Substitutions in a nanobody against 2,4-dihydroxyhept-2-ene-1,7-dioic acid aldolase

The target, 2,4-dihydroxyhept-2-ene-1,7-dioic acid aldolase from Alphaproteobacteria, or possibly one domain of it: MPTATASYQTENGRRYLIQLCKHFAHKIDVEYDAEHGGNGRCSFGPAAAKMSADDTGIRFALSAPDEESLDRGKGVIESHLVRFAFREKLERLDWKSAEPA

The starting binder, a 120-residue nanobody: QVQLVESGGGMVQPGGSLRLSCAASGFTFSDYDMSWVRRAPGKGPEWVSYIDPKGFLMIYADSVKGRFTISRDNAKNTLYLQMNSLKPEDTALYYCAREGRYEPDEYDYWGQGTQVTVSS

Computed backbone of the complex, before any changes:
């Protein structure tokens, strides 16, 4: 099962996690720490995303049944995070694949 | 001057199909989440479908899942809704709606709507 991880250093990690999860919560099944923004999970089609955040940043772990679904999931996360972090001028995430080890 | 112009509505018998289009102008279409929202006679707005800026994720209301397909062509600045197996309860004014850039679940612009009427 293809997987990828990414992280972004920022003091706003918890806020971005909440923004991202809240954005999708009324449309798809999302579980997240709405009060503190420490962790969350959701699905972007066949791709599954896990997120964690603290005062140093936000981290993503994405898994999918195939590479196309994984790439689409990366795109959904990146397009929204770039929009939320516009003041910090984030342009992309640096995804690291874990397959095969 | 953001503009969203819906078209493709009409009258159709139950079981029929229609394809709605929404022409977008005055903004960078490929940067925005887009939705179809409908308003049946005497009802408030009902969200129908969503598509992300790049067309990677499409989400549907349970009432239309399996029958409707949302798509977008960012080169033509156009949003689409293919509606199959139409039912009388799908009768509504259908709006193309742009989601707000920083406010989830908020539509900051929508068009005039296109009427879909499903009756025998």
């Amino acid at each position: 099962m293809p997987t990828a991880t990414a992280s972004y250093q920022t003091e706003n990690g918890r806020r971005y996690l909440i923004q991202l999860c809240k954005h999708f919560a009324h449309k798809i099944d999302v579980e997240y720490d709405a009060e503190h923004g420490g962790n969350g999970r959701c699905s972007f089609g066949p791709a599954a995303a896990k997120m964690s955040a603290d005062d140093t940043g936000i981290r993503f772990a994405l898994s999918a049944p195939d590479e196309e679904s994984l790439d689409r999931g990366k795109g959904v996360i990146e397009s929204h995070l770039v929009r939320f972090a516009f003041r910090e001028k984030l342009e992309r995430l640096d995804w690291k694949s874990a397959e095969p080890a | 001057q953001v503009q969203l112009v819906e078209s493709g509505g009409g009258m159709v018998q139950p079981g029929g199909s229609l394809r709605l289009s929404c022409a977008a102008s005055g903004f960078t279409f490929s940067d925005y989440d887009m939705s179809w929202v409908r308003r049946a006679p005497g009802k408030g707005p009902e969200w129908v479908s969503y598509i992300d800026p790049k067309g990677f994720l499409m989400i549907y209301a349970d009432s239309v899942k399996g029958r409707f397909t949302i798509s977008r062509d960012n080169a033509k600045n156009t949003l689409y809704l293919q509606m199959n197996s139409l039912k009388p309860e799908d009768t509504a004014l259908y709006y193309c709606a742009r989601e707000g850039r920083y406010e989830p679940d908020e539509y900051d612009y929508w068009g005039q709507g296109t009427q879909v009427t499903v009756s025998s």

The site is largely helical. The target offers nonpolar side chains such as Phe24, Phe44, Val76 and Phe84, alongside histidines and the positively charged Lys22, Lys27, Arg72 and Arg83. Numbering runs sequentially along each chain and follows no antibody scheme. All structures and outcomes here come from computation, not from experiment.

1. What happens if we change the binder's phenylalanine 56 to tryptophan in CDR2, with glutamate 99 to tyrosine and aspartate 105 to glycine in CDR3? Prediction: The modelled interaction gets much stronger, and this candidate becomes the reference, the design we build on and compare against. The larger Trp56 ring keeps target Arg72 and Gly75 and also reaches Val76. Tyr99 trades a salt bridge with target Lys27 for packing against His23 and Lys27. Gly105 gives up target His26 but hydrogen-bonds to His23 through its backbone, while binder Pro104 gains target Gln19 and Phe84. A closer fit seems likely, though no single substitution can take the credit.

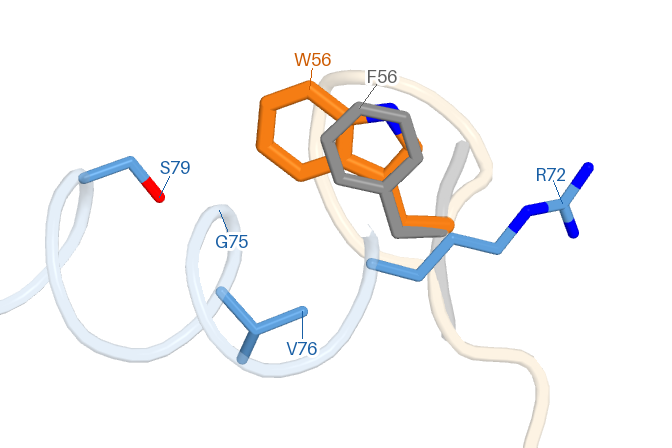
Phenylalanine 56 to tryptophan near target Arg72, Gly75 and Val76, with the old side chain gray, the new one orange and target residues blue. Dashes in these pictures mark polar contacts in a single prediction; the discussion ignores those that don't recur across predictions.

2. Does glycine 55 to alanine, one added methyl in CDR2, matter? Prediction: The modelled interaction strengthens, and Ala55 joins the reference. Either residue only grazes target Arg72, so contacts do not explain the gain. Alanine may steady the loop by limiting backbone freedom.

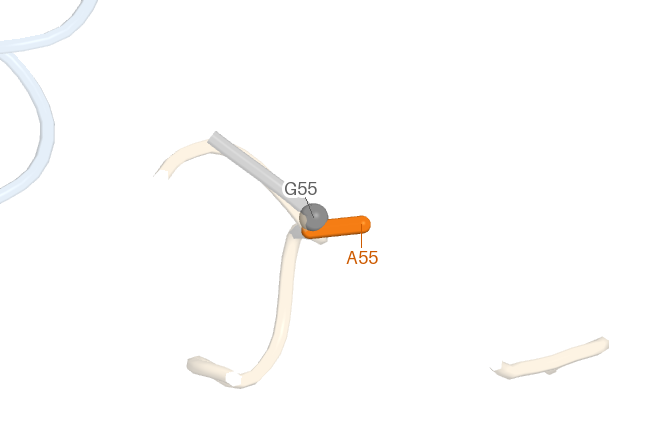
Glycine 55 to alanine, with no target residue near enough to draw.

3. What about tryptophan 56 to tyrosine, glycine 105 to serine and glutamate 106 to isoleucine? Prediction: The modelled interaction is much weaker, so the reference stands. Tyr56 misses target Val76, Ser105 lacks the backbone hydrogen bond to target His23, and uncharged Ile106 forfeits a salt bridge to target Lys22. Any of these losses could contribute.

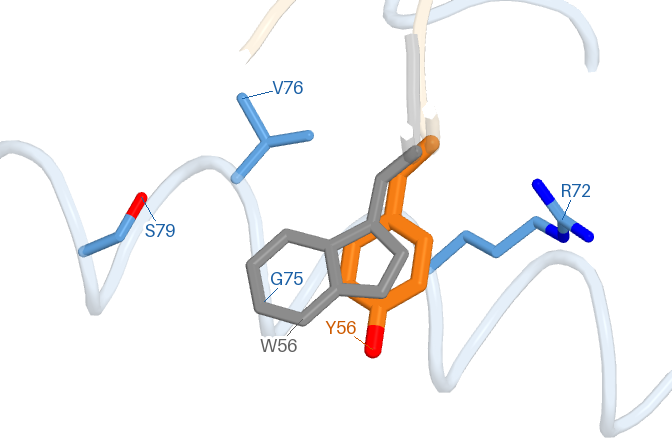
Tryptophan 56 to tyrosine beside target Arg72, Gly75 and Val76.

4. Suppose CDR2 takes tyrosine 50 to asparagine, alanine 55 to leucine and tryptophan 56 to tyrosine? Prediction: A far weaker modelled interaction rules this candidate out. No reliable pose emerges. Shrinking the rings that meet target Phe24, Lys27 and Val76 may cost packing, but the three effects cannot be separated.

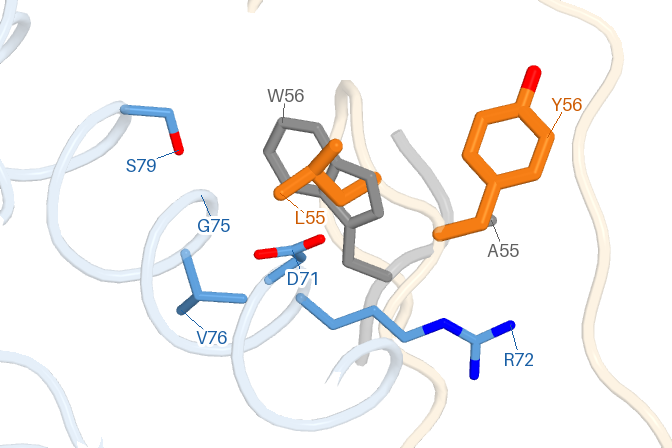
Tryptophan 56 to tyrosine and alanine 55 to leucine near target Asp71, Arg72 and Val76.

5. How does isoleucine 59 to histidine, also in CDR2, fare? Prediction: The modelled interaction weakens sharply, and Ile59 stays. Histidine still lies against target Lys27 and Ile28 and even adds a hydrogen bond to the Lys27 backbone, so the contacts leave the drop unexplained. Perhaps burying a polar ring costs more than that bond repays.

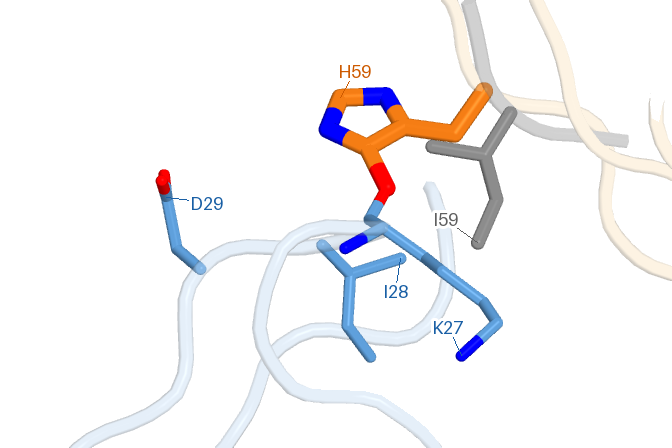
Isoleucine 59 to histidine beside target Lys27, Ile28 and Asp29.

6. What follows from aspartate 33 to asparagine in CDR1? Prediction: The modelled interaction becomes much weaker, and we keep Asp33. Its carboxylate hydrogen-bonds to target His23 and His80 and forms a salt bridge with Arg83. The candidate cannot be placed with confidence, but since asparagine is similar in size, the missing charge is a likely cause.

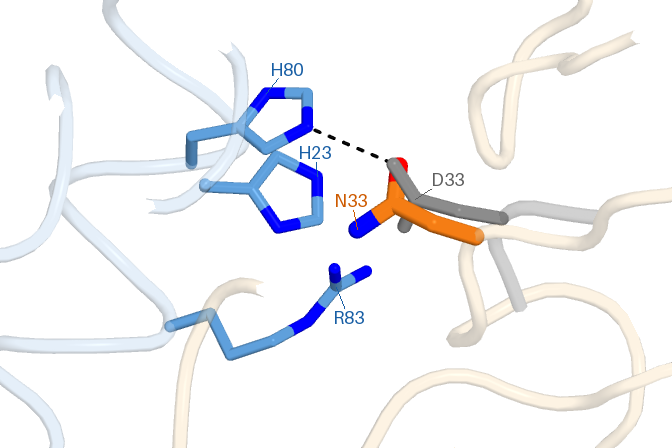
Aspartate 33 to asparagine among target His23, His80 and Arg83.

7. And tyrosine 50 to leucine? Prediction: This gives a weaker modelled interaction and is dropped. Tyr50 rests against target Phe24 and Lys27, whereas leucine keeps only Lys27. Being nonpolar is apparently not enough to replace the ring's contact with Phe24.

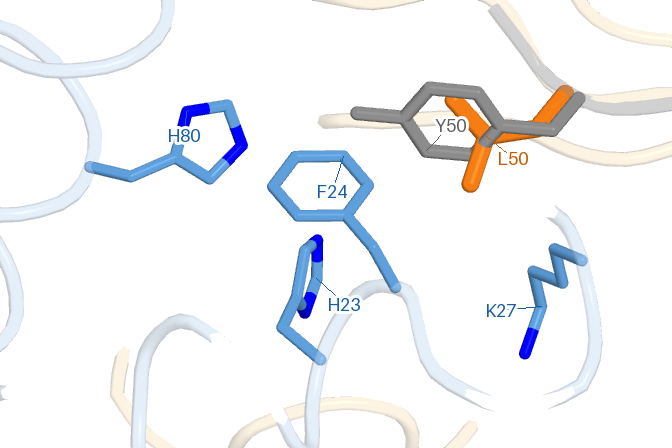
Tyrosine 50 to leucine near target Phe24 and Lys27.

8. What do aspartate 33 to glutamate, tryptophan 56 to tyrosine and tyrosine 99 to glutamate do together? Prediction: They greatly weaken the modelled interaction, and none is kept. Glu33 preserves the polar bonds to target His23, His80 and Arg83, and Glu99 restores the salt bridge to target Lys27. However, Tyr99's packing goes, Tyr56 misses target Val76, binder Pro104 loses target Gln19, and binder Gly105 loses its bond to target His23. The extra charge pair seems unable to compensate.

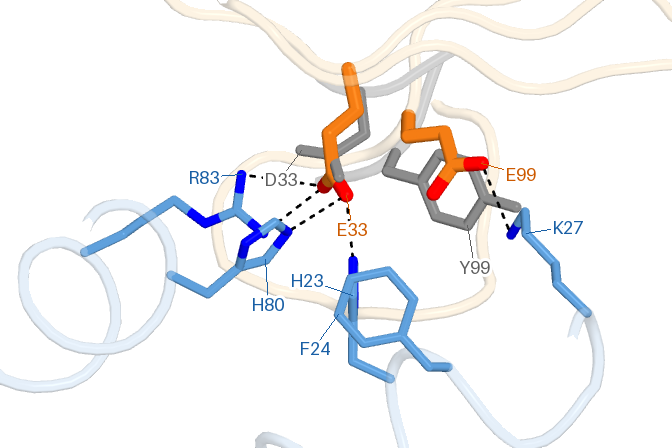
Aspartate 33 to glutamate and tyrosine 99 to glutamate near target His23, Lys27, His80 and Arg83.

9. Where do tyrosine 50 to tryptophan, arginine 101 to aspartate and proline 104 to asparagine lead? Prediction: The modelled interaction is far weaker, leaving the reference in place. Binder Arg101 sits close to the like charge of target Arg83, but also packs against it and hydrogen-bonds to it through the backbone. With binder Tyr50 and Pro104 replaced too, and no dependable pose, we cannot judge the charge reversal itself.

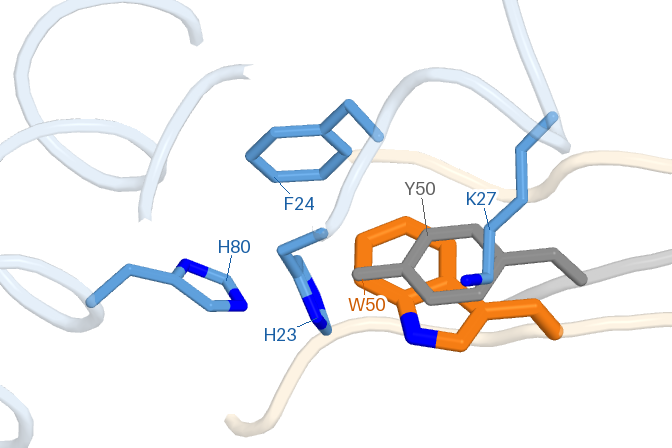
Tyrosine 50 to tryptophan near target His23, Phe24 and Lys27.

10. Does leucine 57 to methionine in CDR2 make a difference? Prediction: The modelled interaction gets weaker, so Leu57 remains. Both side chains meet target Phe24, Phe44 and Val76, so the contacts offer no explanation. Branched leucine may fit this hydrophobic patch better than flexible methionine.

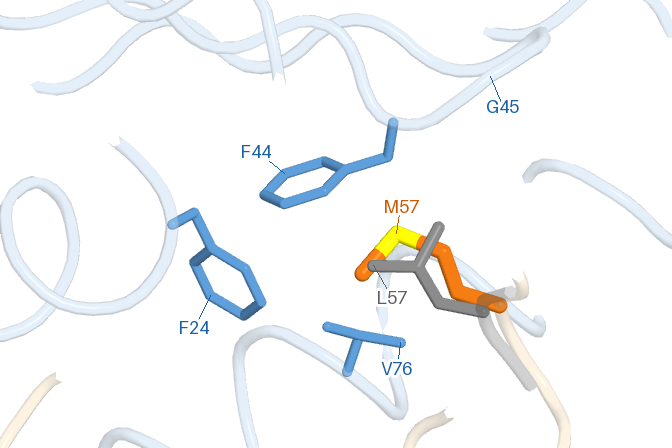
Leucine 57 to methionine beside target Phe24, Phe44 and Val76.

11. What of proline 53 to aspartate in the same loop? Prediction: The modelled interaction is about the same, and the reference keeps Pro53. Aspartate turns a glancing contact with target Arg83 into a salt bridge. Meanwhile, binder Asp33 loses its packing against target His80, and binder Arg101 its backbone bond to Arg83. The new bridge brings no clear net benefit.

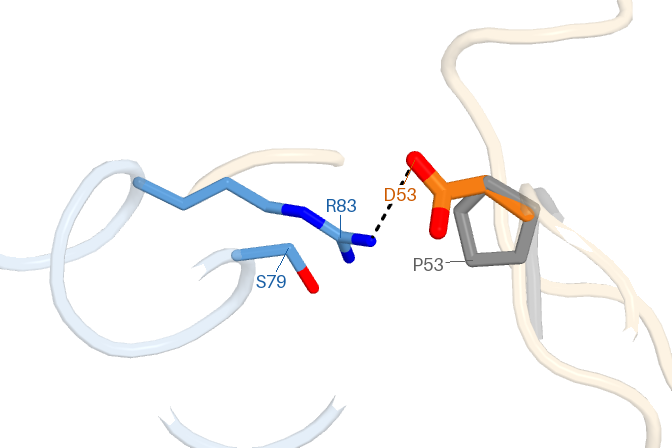
Proline 53 to aspartate near target Ser79 and Arg83.

12. What does tryptophan 56 to tyrosine do alone? Prediction: It weakens the modelled interaction, and Trp56 is retained. The smaller ring holds target Arg72 and Gly75 but loses Val76, suggesting that tryptophan's reach matters. The decline is milder than in candidates 3, 4 and 8, so their other substitutions probably add to the cost.

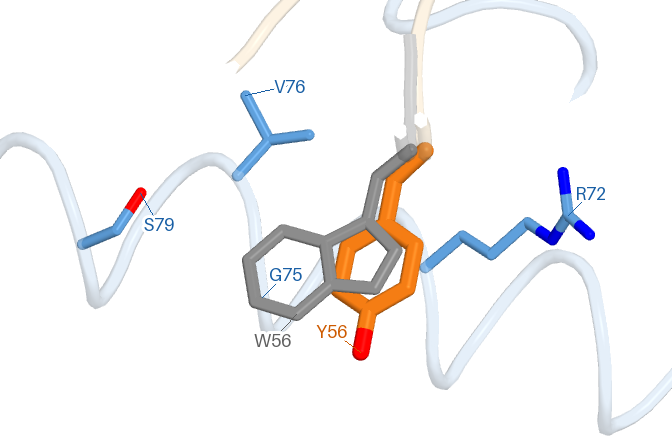
Tryptophan 56 to tyrosine with target Arg72, Gly75, Val76 and Ser79.

13. How about aspartate 33 to serine? Prediction: The modelled interaction comes out much weaker, and serine is set aside. There is no trustworthy pose, but a short, neutral side chain seems ill suited to linking target His23, His80 and Arg83. As with asparagine, the result points toward a need for negative charge.

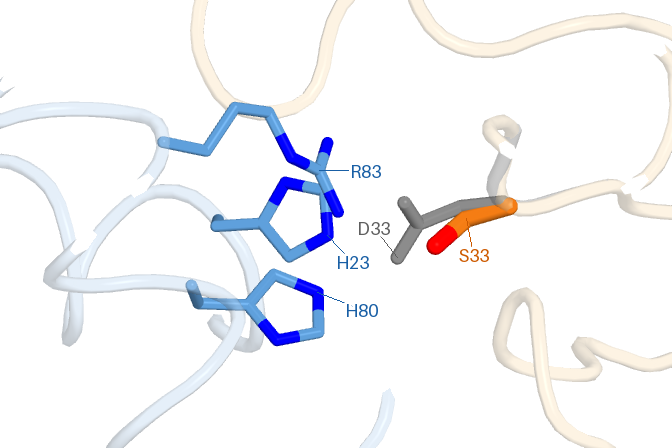
Aspartate 33 to serine, laid onto the earlier design's pose, with target His23, His80 and Arg83.

14. What if we combine tryptophan 56 to asparagine, leucine 57 to phenylalanine and tyrosine 102 to arginine? Prediction: The modelled interaction weakens greatly, and the reference holds. The pose is uncertain, so we can only suggest causes. Asn56 removes a broad ring, Phe57 may crowd its patch, and Arg102 puts positive charge where the CDR3 tyrosine lies against target Arg83 and Phe86.

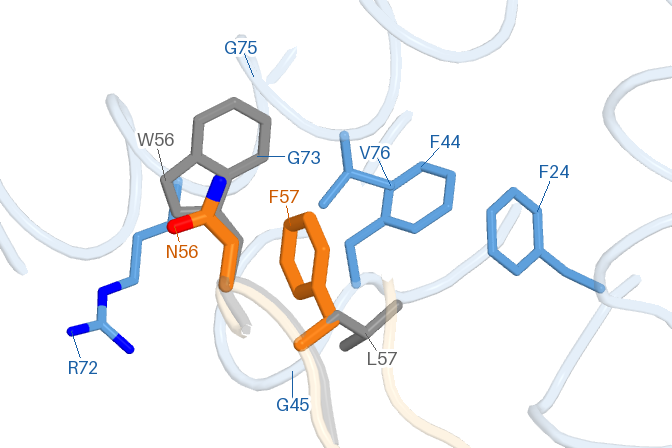
Leucine 57 to phenylalanine and tryptophan 56 to asparagine, laid onto the earlier design's pose, near target Phe24, Phe44, Arg72 and Val76.

15. What comes of glycine 100 to alanine in CDR3? Prediction: The modelled interaction gets stronger, and Ala100 enters the reference. Like glycine, it only brushes target Arg83. Binder Asp33 even loses its packing against target His80, and binder Arg101 its backbone bond to Arg83. Contacts do not account for the gain, though a less flexible loop might.

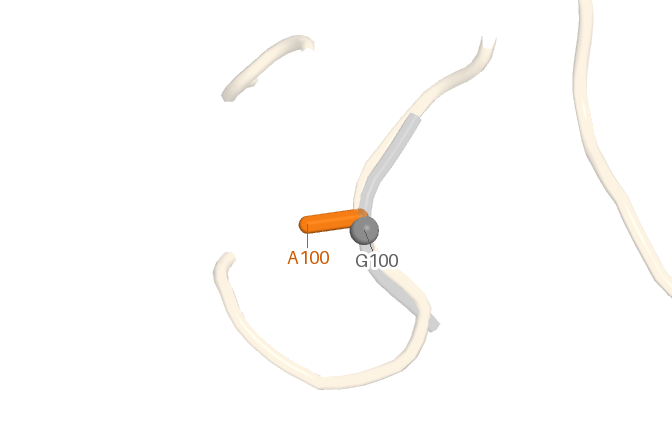
Glycine 100 to alanine, with no target residue close enough to show.

16. How do proline 53 to asparagine, proline 104 to phenylalanine and glycine 105 to leucine compare? Prediction: The candidate has a much weaker modelled interaction and is discarded. In the reference, Pro104 nestles among target Gln19, Lys22, His23 and Phe84, with binder Gly105 alongside. Bulkier residues may not fit there, and removing prolines may reshape the loops, but no reliable pose settles the matter.

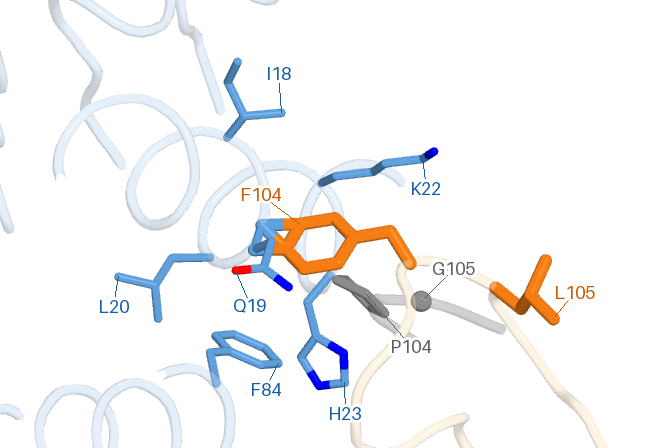
Proline 104 to phenylalanine and glycine 105 to leucine near target Gln19, Lys22, His23 and Phe84.

17. And glycine 105 to glutamate by itself? Prediction: The modelled interaction is far weaker, so Gly105 stays. Glutamate touches target Lys22 and hydrogen-bonds to His26, but the backbone bond to target His23 disappears. Designs with aspartate or serine here also lack that bond, suggesting that glycine permits a backbone position the others disfavor.

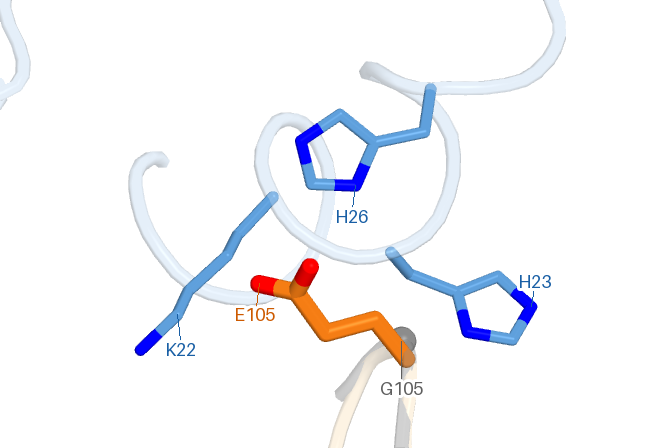
Glycine 105 to glutamate beside target Lys22, His23 and His26.

18. What results from leucine 57 to tyrosine, tyrosine 99 to glutamine and proline 104 to threonine? Prediction: The modelled interaction gets much weaker, and the reference is unchanged. All three put more polar residues at packing positions, including the one facing target Phe24, Phe44 and Val76. That may be costly, but the pose is too uncertain to divide the blame.

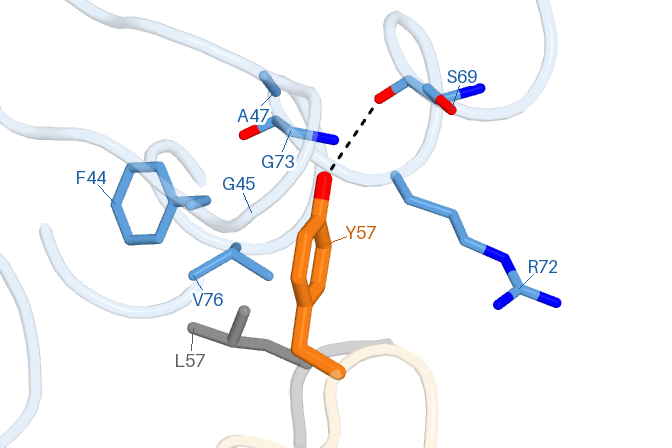
Leucine 57 to tyrosine near target Phe44, Arg72 and Val76.

The best design overall is candidate 15, which carries Ala55, Trp56, Tyr99, Ala100 and Gly105. Its interface is confidently predicted, and its modelled interaction is much stronger than that of the starting binder.

Its sequence: QVQLVESGGGMVQPGGSLRLSCAASGFTFSDYDMSWVRRAPGKGPEWVSYIDPKAWLMIYADSVKGRFTISRDNAKNTLYLQMNSLKPEDTALYYCARYARYEPGEYDYWGQGTQVTVSS

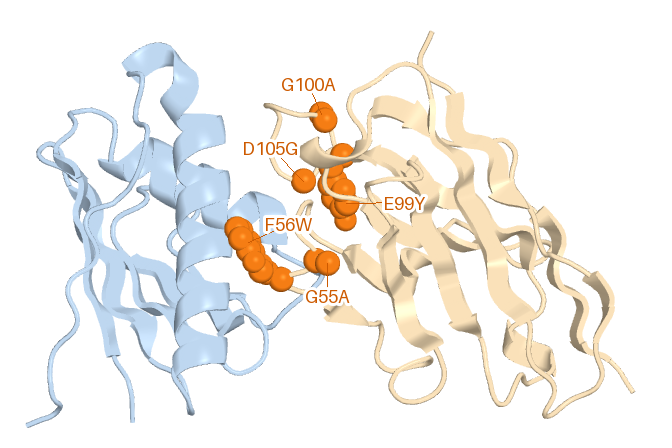
The final complex, with the target pale blue, the binder pale orange and side chains that differ from the start as orange spheres.

So what does this target want from a binder? The predictions favor an acidic anchor, Asp33, facing target His23, His80 and Arg83, surrounded by well-fitted packing. In CDR2, that means aromatic Tyr50 against target Phe24 and Lys27, broad Trp56 reaching target Val76, branched Leu57 in the hydrophobic patch, and nonpolar Ile59 beside target Ile28.

In CDR3, the favored design sets Tyr99 against target His23 and Lys27, Arg101 and Tyr102 against target Arg83, and compact Pro104 near target Phe84, although none of these is tested alone. The predictions also prefer glycine at binder position 105, with its backbone bond to target His23, and alanine over glycine at 55 and 100, perhaps for loop shape.

They argue against neutralizing Asp33, shrinking the binder's rings at 50 and 56, putting methionine at 57 or histidine at 59, and adding a side chain at 105. An extra hydrogen bond or salt bridge is not enough, by itself, to make the modelled interaction stronger.